Student: The target is an ImmA/IrrE family metallo-endopeptidase from Bacteroidales.

Target sequence: MIRQELNITVKGKKWHVTAFYPVTRYHVNEIMHTLRDLGCDGYSLKRAYMNLSTGQVNNGLTFSNFFSRESVVVFAMSTSPEQYFNLIVHELHHLSVHVAVANGLDLEGEETCYINGDIAQMMFPTIKRLICDCHDKDIDVKLEKHAT

Starting minibinder: MKQSSVTLEFIDEDQRVHFIIRRDGDRLAVVATITDDRGVREERRSLPSLAALRRYAESLIGDDAAIVIANVRWMLR

Computed backbone of the complex, before any changes:
Amino acid sequence: MIRQELNITVKGKKWHVTAFYPVTRYHVNEIMHTLRDLGCDGYSLKRAYMNLSTGQVNNGLTFSNFFSRESVVVFAMSTSPEQYFNLIVHELHHLSVHVAVANGLDLEGEETCYINGDIAQMMFPTIKRLICDCHDKDIDVKLEKHAT
Amino acid sequence: MKQSSVTLEFIDEDQRVHFIIRRDGDRLAVVATITDDRGVREERRSLPSLAALRRYAESLIGDDAAIVIANVRWMLR
Repeated sequence: MIRQELNITVKGKKWHVTAFYPVTRYHVNEIMHTLRDLGCDGYSLKRAYMNLSTGQVNNGLTFSNFFSRESVVVFAMSTSPEQYFNLIVHELHHLSVHVAVANGLDLEGEETCYINGDIAQMMFPTIKRLICDCHDKDIDVKLEKHAT
Repeated sequence: MKQSSVTLEFIDEDQRVHFIIRRDGDRLAVVATITDDRGVREERRSLPSLAALRRYAESLIGDDAAIVIANVRWMLR
């Protein structure tokens, strides 16, 4: 698993993003700890646990604390480069909406579109390497051995 | 949108390697924190190039060093 930390600037203020790639059900405890530290609780925390503990490929999660201006995005293992790209676009859309709402932006506005593109661009050096290698990682028996 | 540093952590069963990498003039300032079953150690380097960074990262995380290089190359653009 890779953890990456990124900062974006929206209306002169920072927004911090923690990204986890690729994630299996055996990483759930670390991610749940990160979510709790960000103030994820109650039903949202239960839904996150249920989502992540399934161990489903092509699965993801986006959570944001609007007061602290922090987000976590999680990308599970993928079965193909195209499905991994689909998952990334899906989760980044959630993230860009959270950032837009927190900053009073029009969800259909160009600023929200640029935020989405900027986050994708900052993640692309990592995403590109993972897309090229995702089939090898999907068949990595080491990760499945540790999963049991 | 620019990052002032690259912050990446590589996590497997046997170890964790956390990198903070920033530009320092014409050099790369690297702080690597290595956590394993023997404890935690910190390594600090001032590296003259991306090639030097690749060799250093490869010594710690193997082929995953390519992800470090890709992110640092983007940071420097």

Tutor: All structures and binding changes here come from a model's predictions, not from measurements.

Student: How do Y56F, I67V, N71Q and W74L together affect the bound state?

Tutor: It is predicted to be destabilised, so the starting design stays. The binder's Asn71 hydrogen-bonds to target Gln4 and Thr126, whereas the longer glutamine keeps Thr126 but trades Gln4 for the backbone of Met122. Leu74 and Val67 retain their predecessors' partners, and position 56 has no steady contact. Losing the Gln4 bond may matter, but no mutation is isolated.

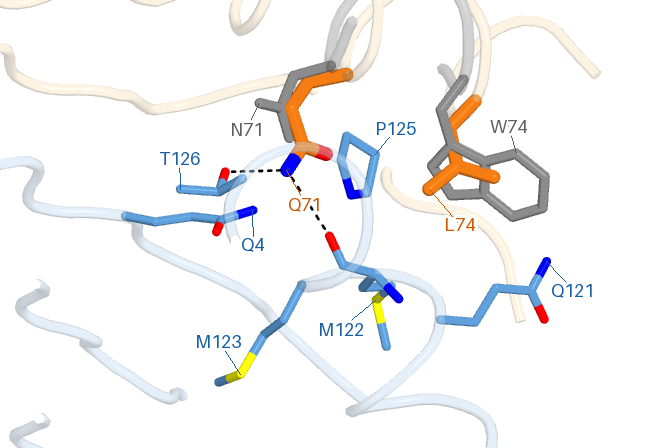
N71Q and W74L near target Gln4, Gln121, Met122 and Thr126, with old side chains gray, new ones orange and target residues blue. Here and below, any dashes link polar atoms that lie close in one sampled model; the text goes by what most predictions agree on, which may be fewer bonds.

Student: Do M1L, L8P, I11S and A66L reduce the binder's hold?

Tutor: Yes, the predicted hold is greatly reduced, and the model cannot place the binder reliably. Binder Leu8 and Ile11 belong to a strand that pairs with the target's first strand. Proline lacks a backbone NH and could distort that pairing, while serine offers little surface to target Met1, though the other mutations may contribute.

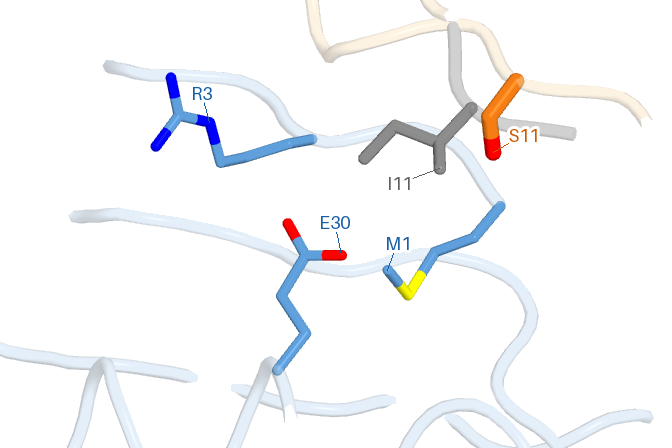
I11S, overlaid on the earlier pose, near target Met1, Arg3 and Glu30.

Student: Do Q3W and F10V leave binding better or worse?

Tutor: Much worse, by the prediction. Gln3, in the binder's opening loop, touches target Leu6, Asn7 and Met122 and hydrogen-bonds to Asn7's backbone. Tryptophan keeps only Met122, so its bulk seems a poor substitute for that polar link. Val10 still meets target Ile2, but with a smaller side chain than phenylalanine.

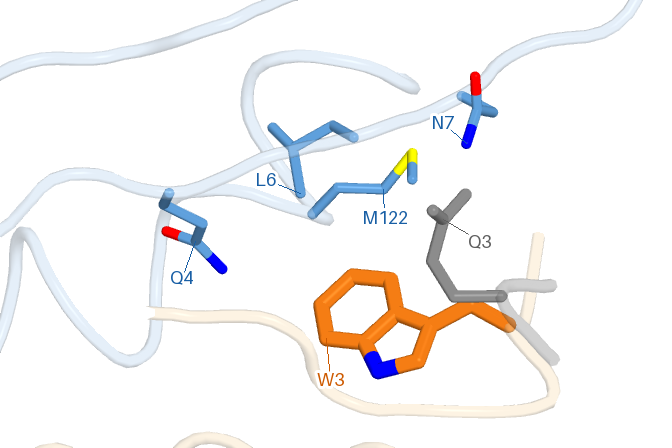
Q3W beside target Leu6, Asn7 and Met122.

Student: Suppose I claim that I11F, R16D, D64H and N71G make a better binder. Do you agree?

Tutor: I disagree; predicted binding is far worse, with no trustworthy placement. Arg16, on the binder's second strand, forms a salt bridge with target Glu30, which aspartate would be expected to repel. Glycine also removes Asn71's hydrogen-bonding side chain. Either is a plausible cause.

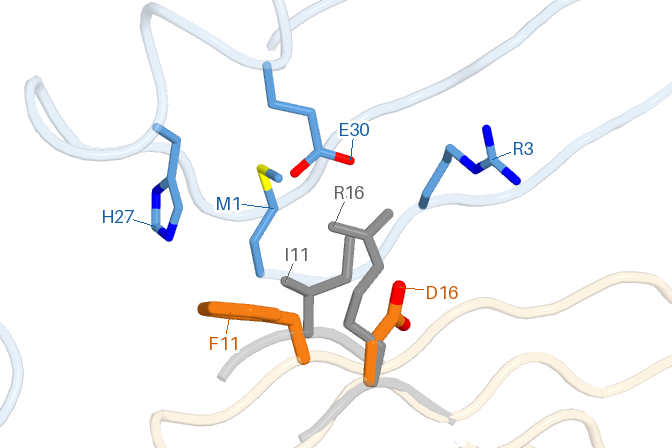
I11F and R16D, overlaid on the earlier pose, near target Met1, Arg3 and Glu30.

Student: Does the design with T7N and W74Y gain or lose affinity?

Tutor: It gains predicted affinity and becomes the best design so far. Binder Asn7 keeps threonine's backbone pairing and packing with target Glu5. On the binder's second helix, Tyr74 preserves tryptophan's contacts with target Gln121 and Pro125, adding Met122 and a hydrogen bond to Gln121. A ring with a polar tip may suit this partly polar patch, although the two mutations cannot be separated.

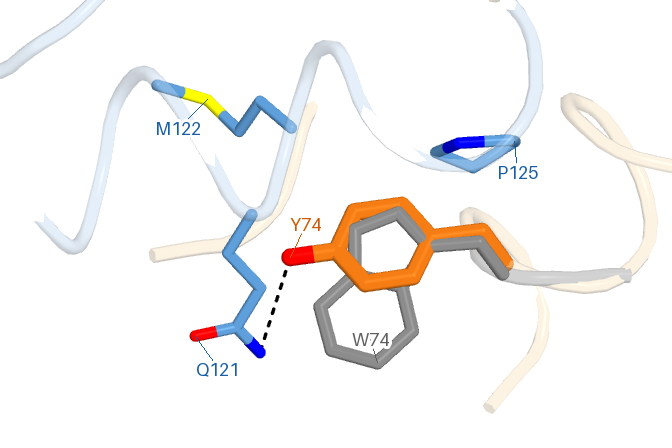
W74Y beside target Gln121, Met122 and Pro125.

Student: What does E13N do to the bound state?

Tutor: The modelled stability is essentially unaltered, and Glu13 stays. Neither residue in this binder loop makes steady contact with the target, which probably explains why the charge matters little.

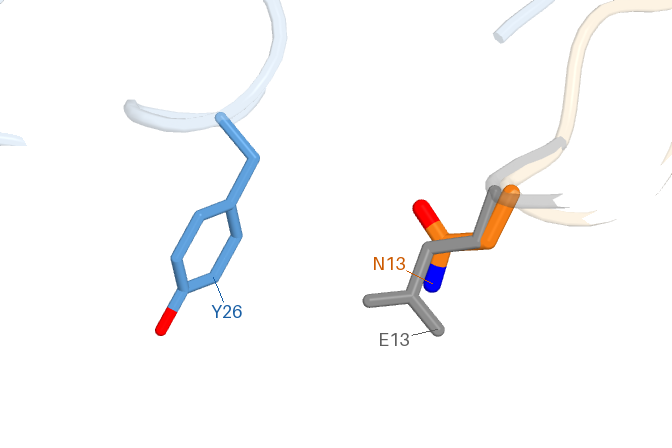
E13N with target Tyr26.

Student: Is the hold weakened by N7H, L8F, D12T and Y74L?

Tutor: Yes, it is predicted to weaken sharply. His7 keeps the backbone pairing with target Glu5 but loses the packing, and Leu74 loses target Gln121 altogether. Phe8 adds contact with target Ile2, evidently without rescuing the design, while position 12 has no steady contact either way.

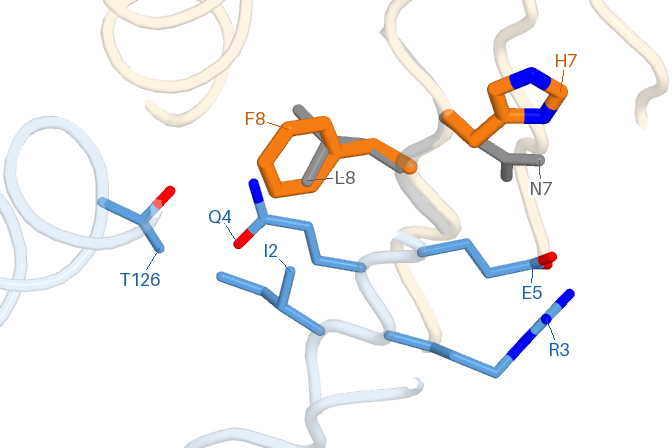
L8F and N7H along target Ile2, Arg3, Gln4 and Glu5.

Student: Is binding better or worse with L8V?

Tutor: Neither; predicted binding is about equal, so Leu8 remains. Leucine rests against target Gln4, while the shorter valine only grazes Ile2, Arg3 and Gln4. Meanwhile, binder Tyr74 loses target Gln121 and Met122, and binder Met75 picks up Met122 and Pro125. Tyrosine's hydrogen bond may therefore be replaceable.

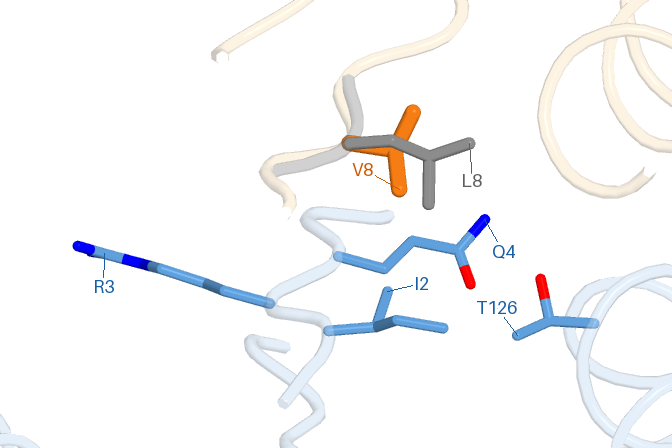
L8V near target Ile2, Arg3 and Gln4.

Student: E9N with I11A improves on the best design so far: agree or disagree?

Tutor: Disagree; it is expected to bind worse. Asn9 removes a negative charge near target Glu30 and packs against Arg3, which sounds helpful. However, Ala11 keeps only the backbone bond to target Met1, giving up isoleucine's hydrophobic packing. That loss could outweigh any benefit.

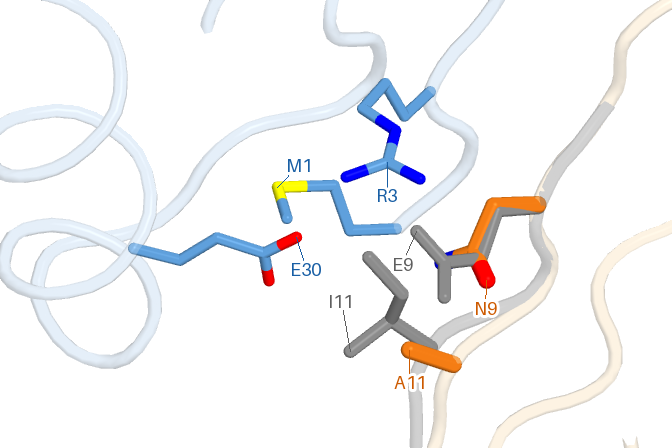
E9N and I11A near target Met1, Arg3 and Glu30.

Student: Is affinity gained or lost with M1Q?

Tutor: Predicted affinity is gained, and Gln1 is carried forward. In the best design so far, binder Met1 touches only target Met122. Glutamine keeps that contact, reaches Ile8 and Thr9, and hydrogen-bonds to Thr9's backbone. Its amide probably helps fasten the binder's opening loop to the target strand, a bond methionine's side chain cannot supply.

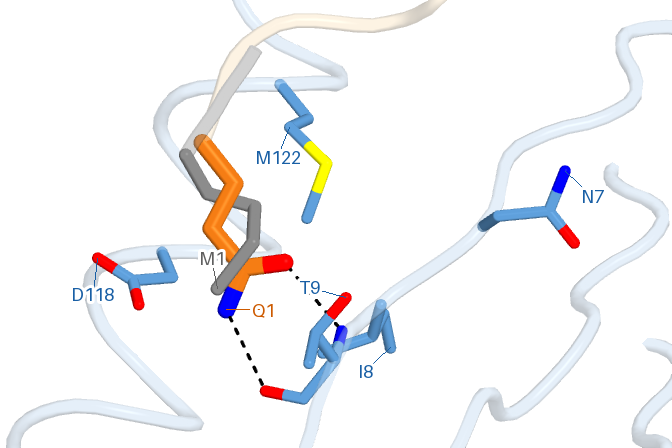
M1Q beside target Ile8, Thr9 and Met122.

Student: How would you describe the effect of D12E, R22E, I67V and R73E on the complex?

Tutor: It is stabilised in the prediction, and all four are kept. Binder Val67 retains isoleucine's contacts with target Thr126 and Arg129 and adds Ile2. Glu12 just brushes target Met1, while positions 22 and 73 have no steady contact. The binder also becomes more negative, but these contacts do not settle the cause.

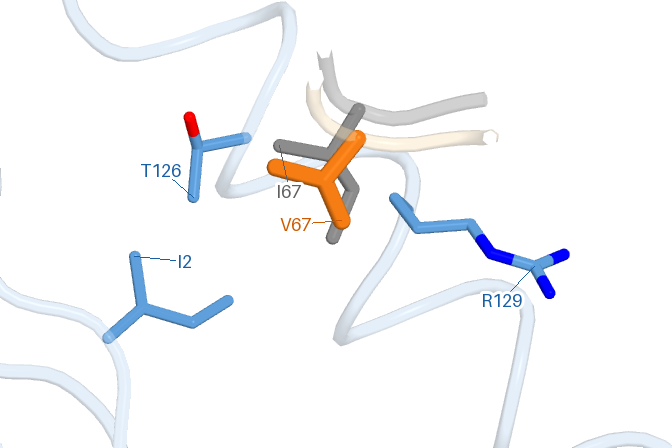
I67V among target Ile2, Thr126 and Arg129.

Student: Do F10Q and N71Q loosen the hold?

Tutor: Yes, severely in the model, which finds no dependable arrangement. Gln10 puts a polar group where binder Phe10 covered the hydrophobic target Ile2. Gln71 lengthens the side chain that bridged target Gln4 and Thr126. Both could disturb the fit.

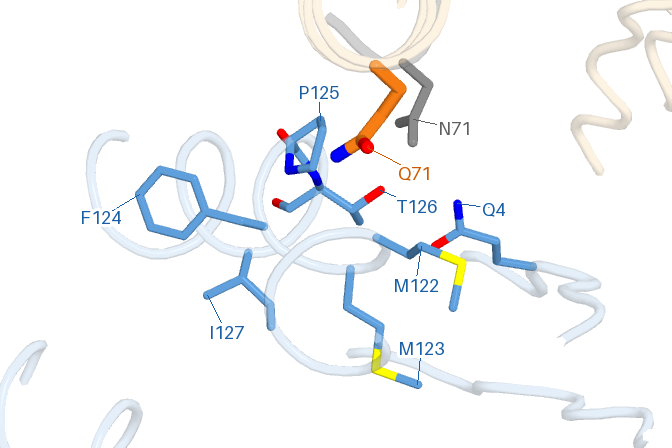
N71Q, overlaid on the earlier pose, near target Gln4, Met122 and Thr126.

Student: With N71T and Y74T, does the binder grip the target more or less tightly than the best design so far?

Tutor: Less tightly, as computed. Thr71 loses asparagine's hydrogen bonds and only skims target Gln4 and Pro125. Thr74 keeps packing against target Gln121 but loses that hydrogen bond, along with Met122 and Pro125. Both side chains seem too short, and binder Gln1 and Gln3 also shed contacts. A new salt bridge from binder Asp64 to target Arg129 apparently cannot compensate.

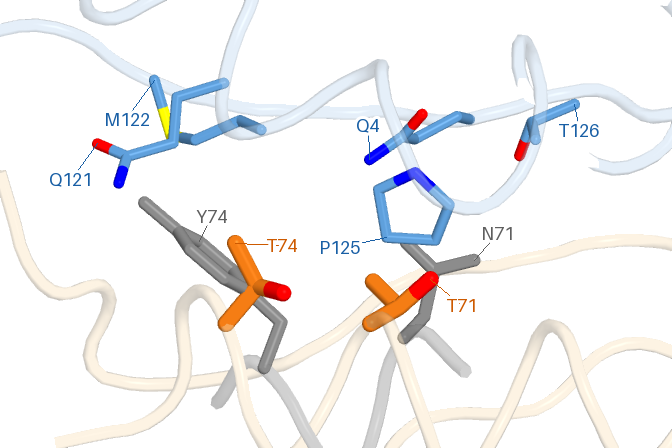
Y74T and N71T near target Gln4, Gln121, Pro125 and Thr126.

Student: Would you agree that N7S and I11M give a better binder?

Tutor: No, it is predicted to bind worse. Both positions keep their backbone bonds, but the small Ser7 loses packing against target Glu5. The binder's flexible Met11 reaches beyond target Met1 to Arg3, Phe20 and Glu30. Touching more residues does not ensure a better fit, though either mutation could be responsible.

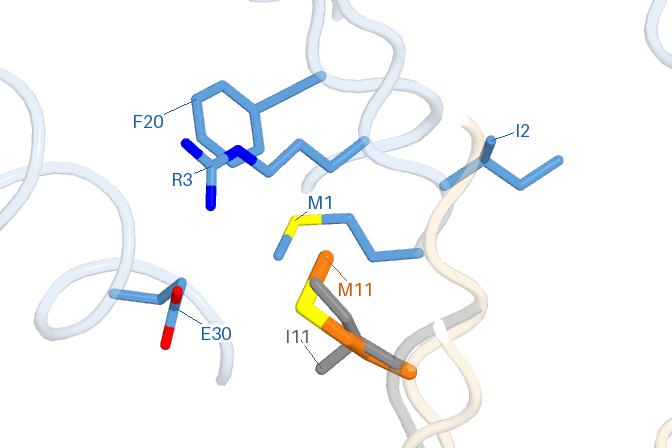
I11M near target Met1, Arg3, Phe20 and Glu30.

Student: Do E9L and N71Q raise or lower affinity?

Tutor: They lower predicted affinity a great deal. Leu9 keeps the backbone pairing with target Arg3, packs against it and removes the like charge near Glu30. Gln71 bonds to target Gln4 and Met122's backbone but loses Thr126, while binder Gln1 and Gln3 lose some packing. As in the first design, glutamine fails to bridge Gln4 and Thr126, suggesting that asparagine's length fits better, though N71Q never appears alone.

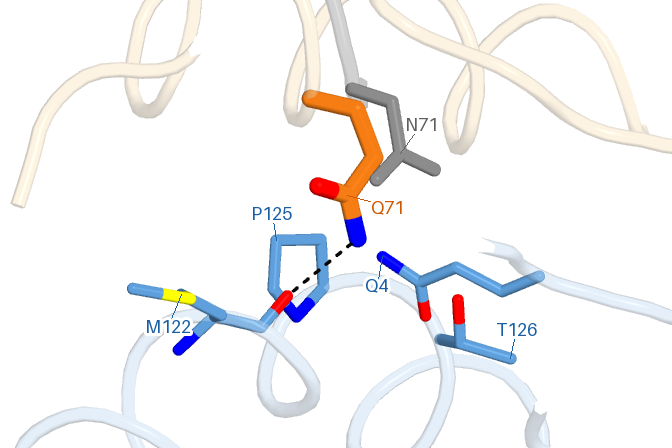
N71Q among target Gln4, Met122, Pro125 and Thr126.

Student: What happens to the bound state with L8F, E9G, F10L and A66D?

Tutor: It is predicted to be strongly destabilised, leaving the binder's position uncertain. Three consecutive residues in the binder's pairing strand change, and glycine tends to weaken strands. Asp66 might attract target Arg129, which alanine packed against, but without a reliable structure that is speculation.

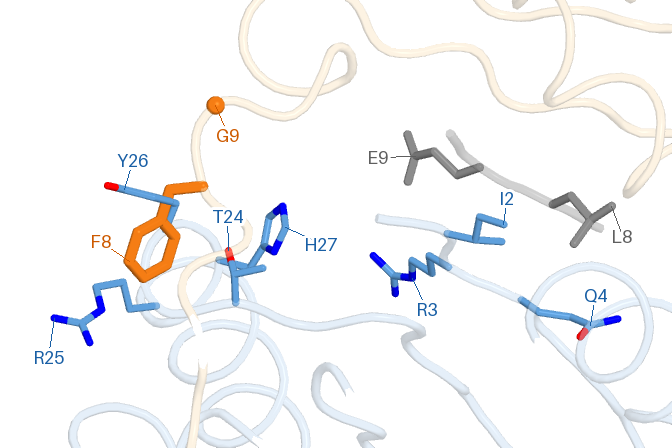
L8F and E9G, overlaid on the earlier pose, near target Ile2, Arg3 and Gln4.

Student: Which design is best overall?

Tutor: The one carrying M1Q, T7N, D12E, R22E, I67V, R73E and W74Y. It has a confidently modelled interface and is predicted to bind far better than the starting design.

Final sequence: QKQSSVNLEFIEEDQRVHFIIERDGDRLAVVATITDDRGVREERRSLPSLAALRRYAESLIGDDAAVVIANVEYMLR

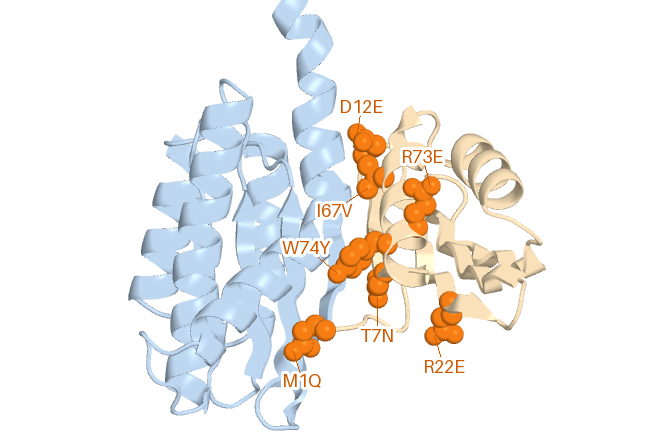
The final complex, with the target pale blue, the binder pale orange and side chains that differ from the start as orange spheres.

Student: What does this target want from a binder?

Tutor: The predictions favor a strand whose positions 7, 9 and 11 pair with the backbone of target Glu5, Arg3 and Met1. Along it, binder Asn7 packs against Glu5, while hydrophobic Phe10 and Ile11 cover target Ile2 and Met1. Glutamines at binder positions 1 and 3 bond to the target backbone, and positive Arg16 meets target Glu30.

On the binder's helix, they favor compact Ala66, Val67 and Ala70 against target Pro125, Thr126 and Arg129, Asn71's short amide between target Gln4 and Thr126, and aromatic Tyr74 across target Gln121, Met122 and Pro125.

They lean against proline or glycine in the pairing strand, a negative charge at 16, tryptophan at 3, smaller residues at 10, 11 or 74, and replacing Asn71. Those warnings all come from combined mutations, so each is an inference.